Q: The target is an RSAM target protein of the CGCGG family, from Natrinema.

Target sequence: MTEDVSGVEPVTRGEHDASWSANLEGPEHAMDRDLIVEQAKDAIVATTAGYHVNLVTHGDHGHPETYLWDELEAAFDGLRLEYVDQCGCGGHVTRAHVLEE

Starting minibinder: QRRRAITARRRLEGLLVLYESREFRRLMREFRENPSPERKERARALARRILREELGFDEADADQVVFEYMHFAGRGEDAIGELIYESWAALQ

This is the structural model for those sequences.
């Protein structure tokens, strides 16, 4: 968790026992692509197996396949990624399914 | 893992309160028809207030639910209904 990082709120305060959406399109994310990667990993860790998290990434960094997906696949086994769409807000939505063991 | 995020039941309660709010849905319609940062913030602030005042959500839980609602509402009318249905189904 990126908890207690000065000036940056964690992507979630705890574990989710249902599918959810992580906000990675805030001003801090627009300024820091590495933060998006870090907090996307935190969001996946916080997602119970059998559920998914929608990773909504700031549009300023372009399509997440270009910088995010390889990092996530390298960090986690049992992960399935799909691109959902780009919302009207400009953010890109990657759905990360945390597969059961 | 020691801490828990908003529970599935509380998340559903939040989504439903927002869905049933005539004032919030009016602000969302106005924002959708005439997008602007000011209209977006007005809708967001009202949603946060509703969740905090009517359901006692803390800041983090309110922000999570408001984010999710407004994100799905931005994807189209059917998406918010689908989110609510899936959230309800997960509790059965």

A: All the structures and binding effects here are computed, not measured.

Q: Does R11K make this a better or a worse binder?

A: A better one, by prediction, so it becomes the running best. In helix 1, arginine only grazes the target's S19, whereas lysine hydrogen-bonds to its backbone. The shorter side chain may position its charge better. Other contacts shift too: the binder's Q64 gains packing against target W20, while its R4 loses a salt bridge and its E68 loses hydrogen bonds.

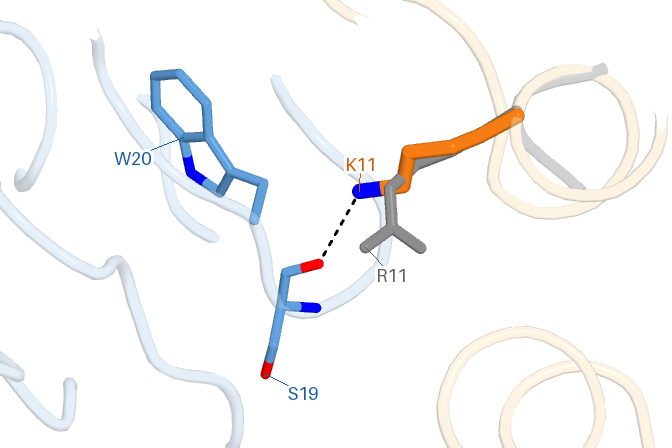
R11K near target S19 and W20, with the old side chain gray, the new one orange and the target's residues blue. Each close-up shows one of several predicted models, with close polar atoms joined by dashes; the text goes by what most predictions agree on, which may be fewer bonds.

Q: After F67Y, how well does it bind?

A: Probably far less well. The phenylalanine in helix 4 rests against the target's S21, A22, N23, E25 and V56. Tyrosine hydrogen-bonds to E25 but keeps only the packing on N23. Accommodating the hydroxyl seems to pull the ring from its seat.

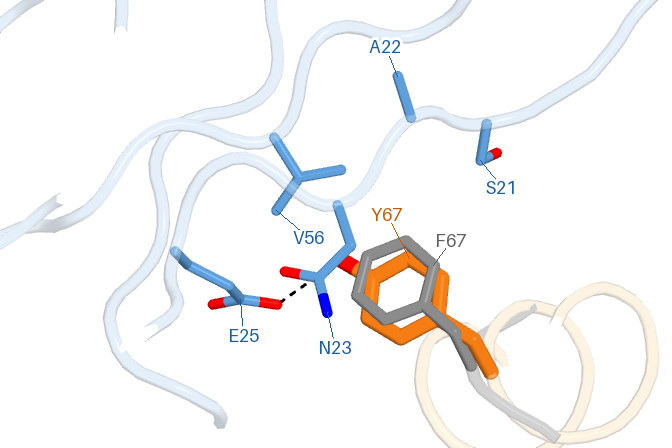
F67Y with target S21, A22, N23, E25 and V56.

Q: Is binding worse or better with D61S?

A: Worse, as modelled. In the running best, this helix 4 aspartate has no lasting contact with the target, and neither does serine, so contacts don't explain it. D61 does pair with target R13 in the starting design, so its charge may still matter.

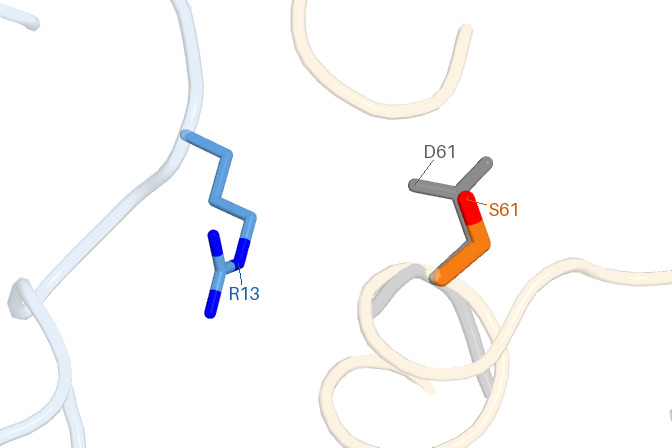
D61S near target R13.

Q: Does I6L give better affinity than the running best?

A: No, far poorer predicted affinity. This isoleucine, in the binder's opening loop, only brushes target H16 and D17, and leucine brushes just D17. But its neighbor A5 loses both its backbone pairing with target E15 and its packing on H16. Isoleucine's branching near the backbone may help keep the loop in shape.

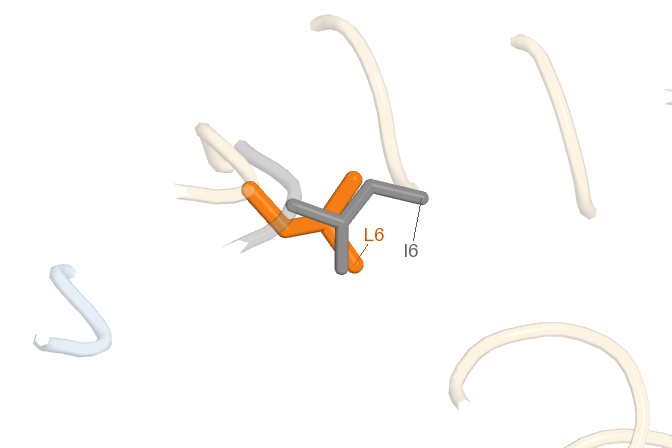
I6L, with no target residue close enough to draw.

Q: Would F67L hurt how the binder sticks?

A: Yes, it's predicted to hurt badly. No reliable bound arrangement emerges, so there are no new contacts to compare. Leucine is hydrophobic too, but presumably cannot replace the broad, flat ring across target S21, A22, N23, E25 and V56.

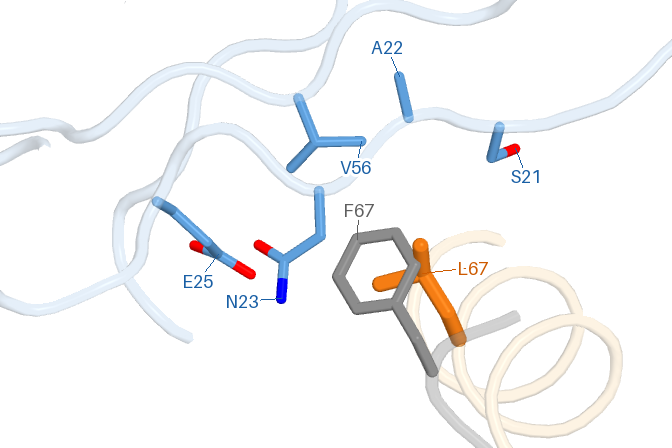
F67L with target S21, A22, N23, E25 and V56.

Q: Is it a better or a worse binder with H71L?

A: A far better one, the predictions say, and H71L joins R11K in the running best. Both side chains reach from helix 4 to target V56 and C87. Leucine likely suits that nonpolar patch because it has no polar nitrogens to bury. The binder's E68 also regains its hydrogen bonds to target S21, though Q64 loses its packing on the target's W20.

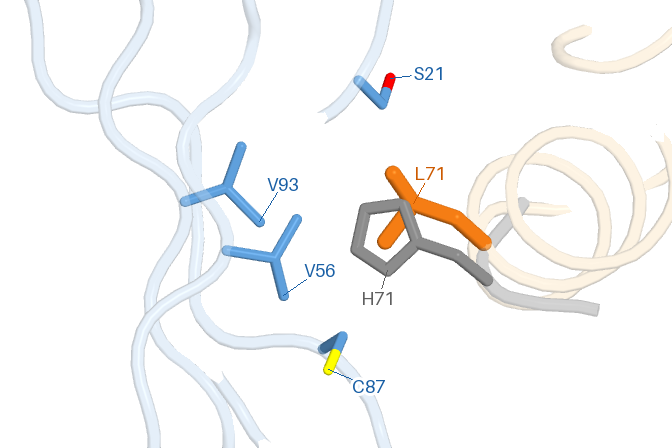
H71L with target S21, V56, C87 and V93.

Q: How well does it bind after A8W?

A: Probably much less well. In helix 1, tryptophan keeps alanine's backbone hydrogen bond to target D17 and adds packing on target A18. However, the binder's E68 loses its bond to the backbone of target S21. Despite gains elsewhere, the bulky ring may disturb how the binder sits.

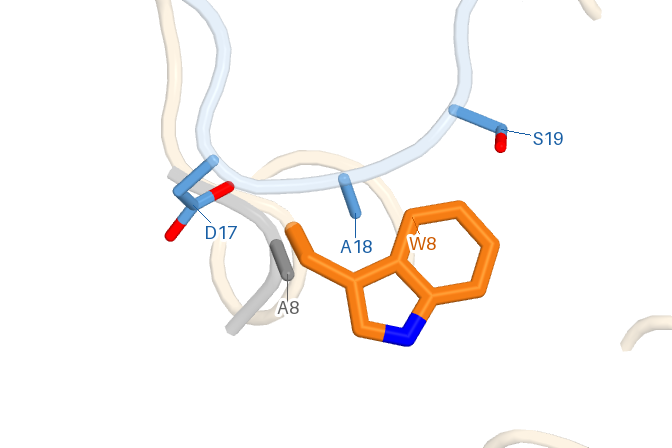
A8W with target D17, A18 and S19.

Q: With A5D, is binding worse or better?

A: Much worse, by prediction. Aspartate retains this loop alanine's backbone pairing with target E15 and packing on H16, and adds hydrogen bonds to T12 and the R13 backbone. Yet the binder's A8 loses its bond to target D17. A larger, polar group may be costly to fit against this target loop.

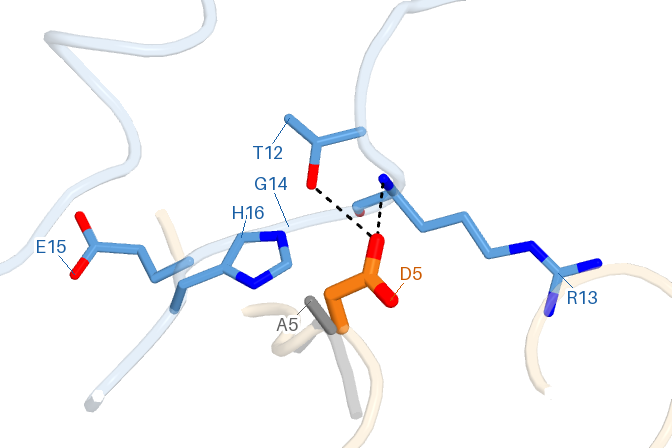
A5D with target T12, R13, G14, E15 and H16.

Q: Does A5N improve on the affinity of the running best?

A: No, the computed affinity is far poorer. Asparagine hydrogen-bonds to target T12, H16 and the backbone from R13 to E15, and lies against G14 and H16. Alanine's backbone-to-backbone pairing with E15 disappears, as does the bond from binder Q64 to target S21. Since a neutral residue also fares poorly, charge alone is an unlikely explanation.

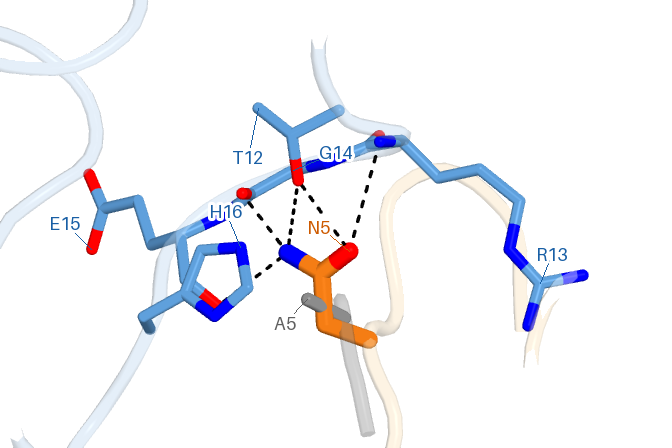
A5N with target T12, R13, G14, E15 and H16.

Q: Would T7Y weaken its hold on the target?

A: Yes, it's expected to. The loop threonine lightly touches target D17, while tyrosine finds no stable partner. The binder's R2 and R4 gain salt bridges to target E15 and D17, so the contacts leave the decline largely unexplained.

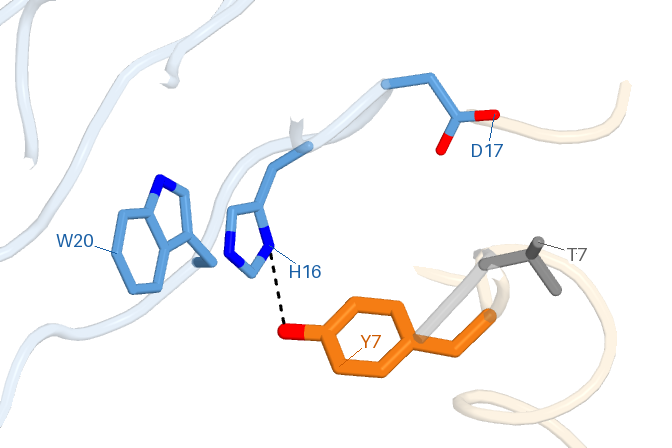
T7Y near target H16, D17 and W20.

Q: Does R2Y make for a better or a worse binder?

A: Neither; predicted binding stays comparable, and the change isn't kept. Near the tip of the binder's opening loop, arginine has no consistent contact and tyrosine only skims target G14 and E15. Little seems to depend on this side chain.

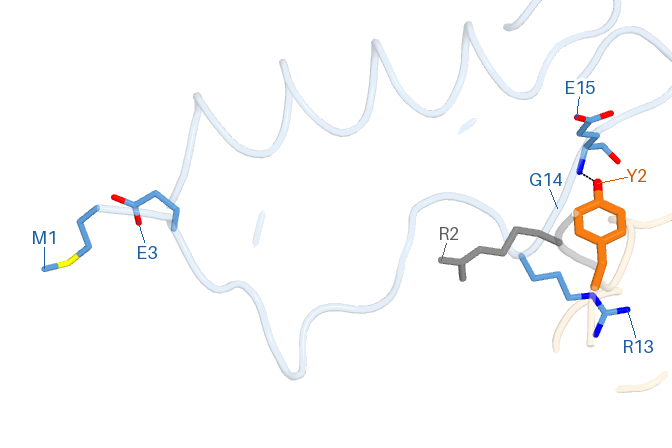
R2Y near target M1, E3, R13, G14 and E15.

Q: After F72L, how well does it bind?

A: Probably far less well. This helix 4 phenylalanine just reaches target S21 and N54, and leucine makes no regular contact. The opening loop gains some contacts, but binder A8, D58 and E68 lose theirs with target D17, R13 and W20, respectively. Such scattered losses suggest the ring supports the binder's shape.

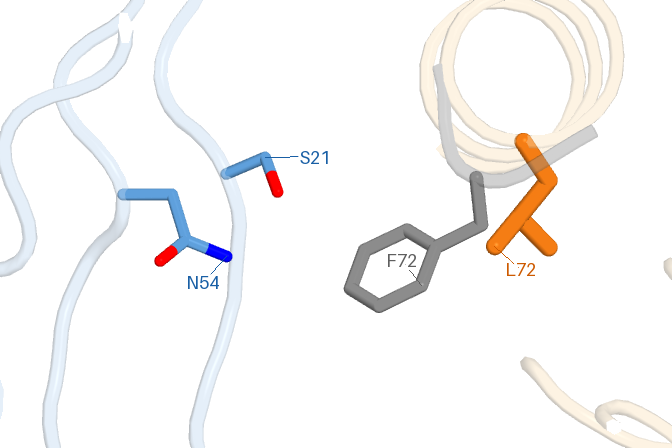
F72L near target S21 and N54.

Q: Is binding worse or better with A5T?

A: Far worse, as modelled. Threonine keeps alanine's contacts, adds packing on target G14, and hydrogen-bonds to H16 and the E15 backbone. Although binder R3 and R4 gain contacts, A8 and Q64 lose their bonds to target D17 and S21. As with aspartate and asparagine, a larger polar side chain appears to gain local bonds at the expense of the wider fit.

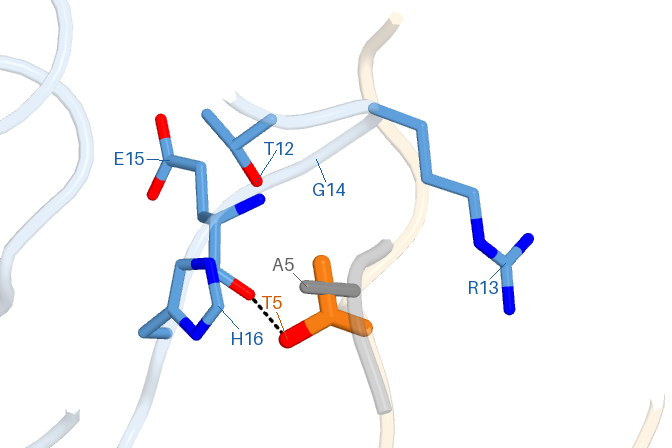
A5T with target T12, R13, G14, E15 and H16.

Q: Does E68A give better affinity than the running best?

A: No, far poorer predicted affinity. From helix 4, glutamate lies against target W20 and S21 and hydrogen-bonds to both the side chain and backbone of S21. Alanine, short and nonpolar, keeps none of this, which probably removes an anchor. Binder A8 also loses its bond to target D17.

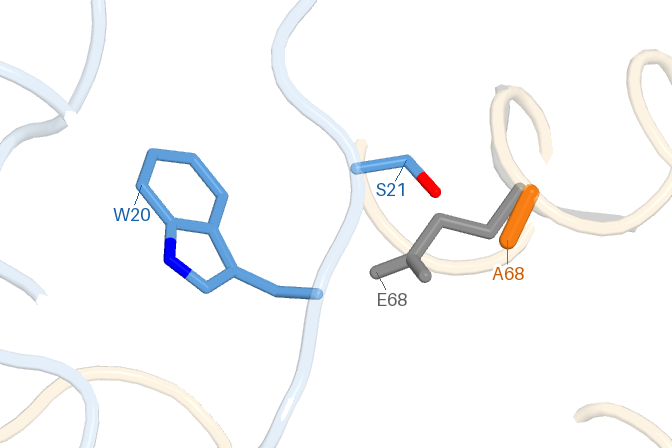
E68A with target W20 and S21.

Q: Would R4Q hurt how it sticks?

A: No, it likely has no real effect, and the running best stands. The loop arginine only grazes target G14 and E15; with glutamine, the binder's backbone hydrogen-bonds to target R13. The positive charge seems dispensable here.

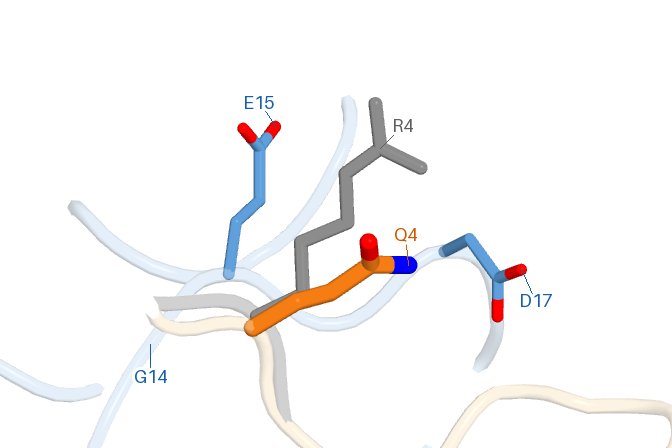
R4Q near target G14, E15 and D17.

Q: Is the binder better or worse with D61P?

A: Worse, by prediction. Neither side chain holds a contact, but with proline the binder's D58 loses its salt bridge to target R13 and A60 loses its packing there, despite gains in the opening loop. Proline may distort helix 4, though serine's similar result suggests that losing the aspartate matters in itself.

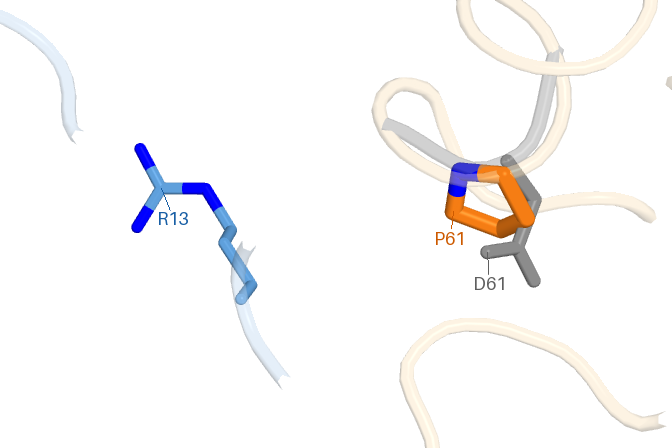
D61P near target R13.

Q: Which design is best overall?

A: The variant carrying R11K and H71L. It is predicted to bind far better than the starting design, with a confidently modelled interface.

Final sequence: QRRRAITARRKLEGLLVLYESREFRRLMREFRENPSPERKERARALARRILREELGFDEADADQVVFEYMLFAGRGEDAIGELIYESWAALQ

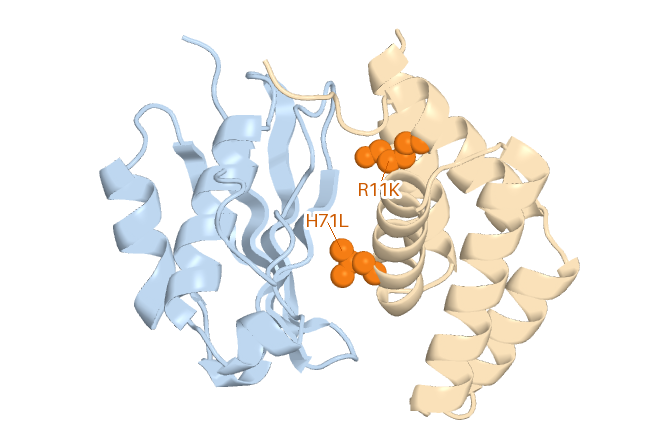
The final complex, with the target pale blue, the binder pale orange and the side chains that differ from the start as orange spheres.

Q: What does this target want from a binder?

A: The predictions favor a helix 4 that presents phenylalanine at 67 to target S21, A22, N23 and V56, glutamate at 68 to W20 and S21, and nonpolar leucine at 71 to V56 and C87. Around these, binder Q64 bonds to the target's S21 backbone, while D58 and R75 form salt bridges with target R13 and D85, though those three positions are untested.

Along the target loop from E15 to S19, the predictions favor small alanines at binder positions 5 and 8, which bond through their backbones, and lysine at 11. Binder I6, T7, D61 and F72 appear worth keeping despite little direct contact, while positions 2 and 4 tolerate the changes tried.

The changes to avoid are larger polar side chains at 5, bulk at 8, tyrosine or leucine at 67, and truncation at 68. Added hydrogen bonds repeatedly fail to improve predicted binding when established contacts are lost along the way.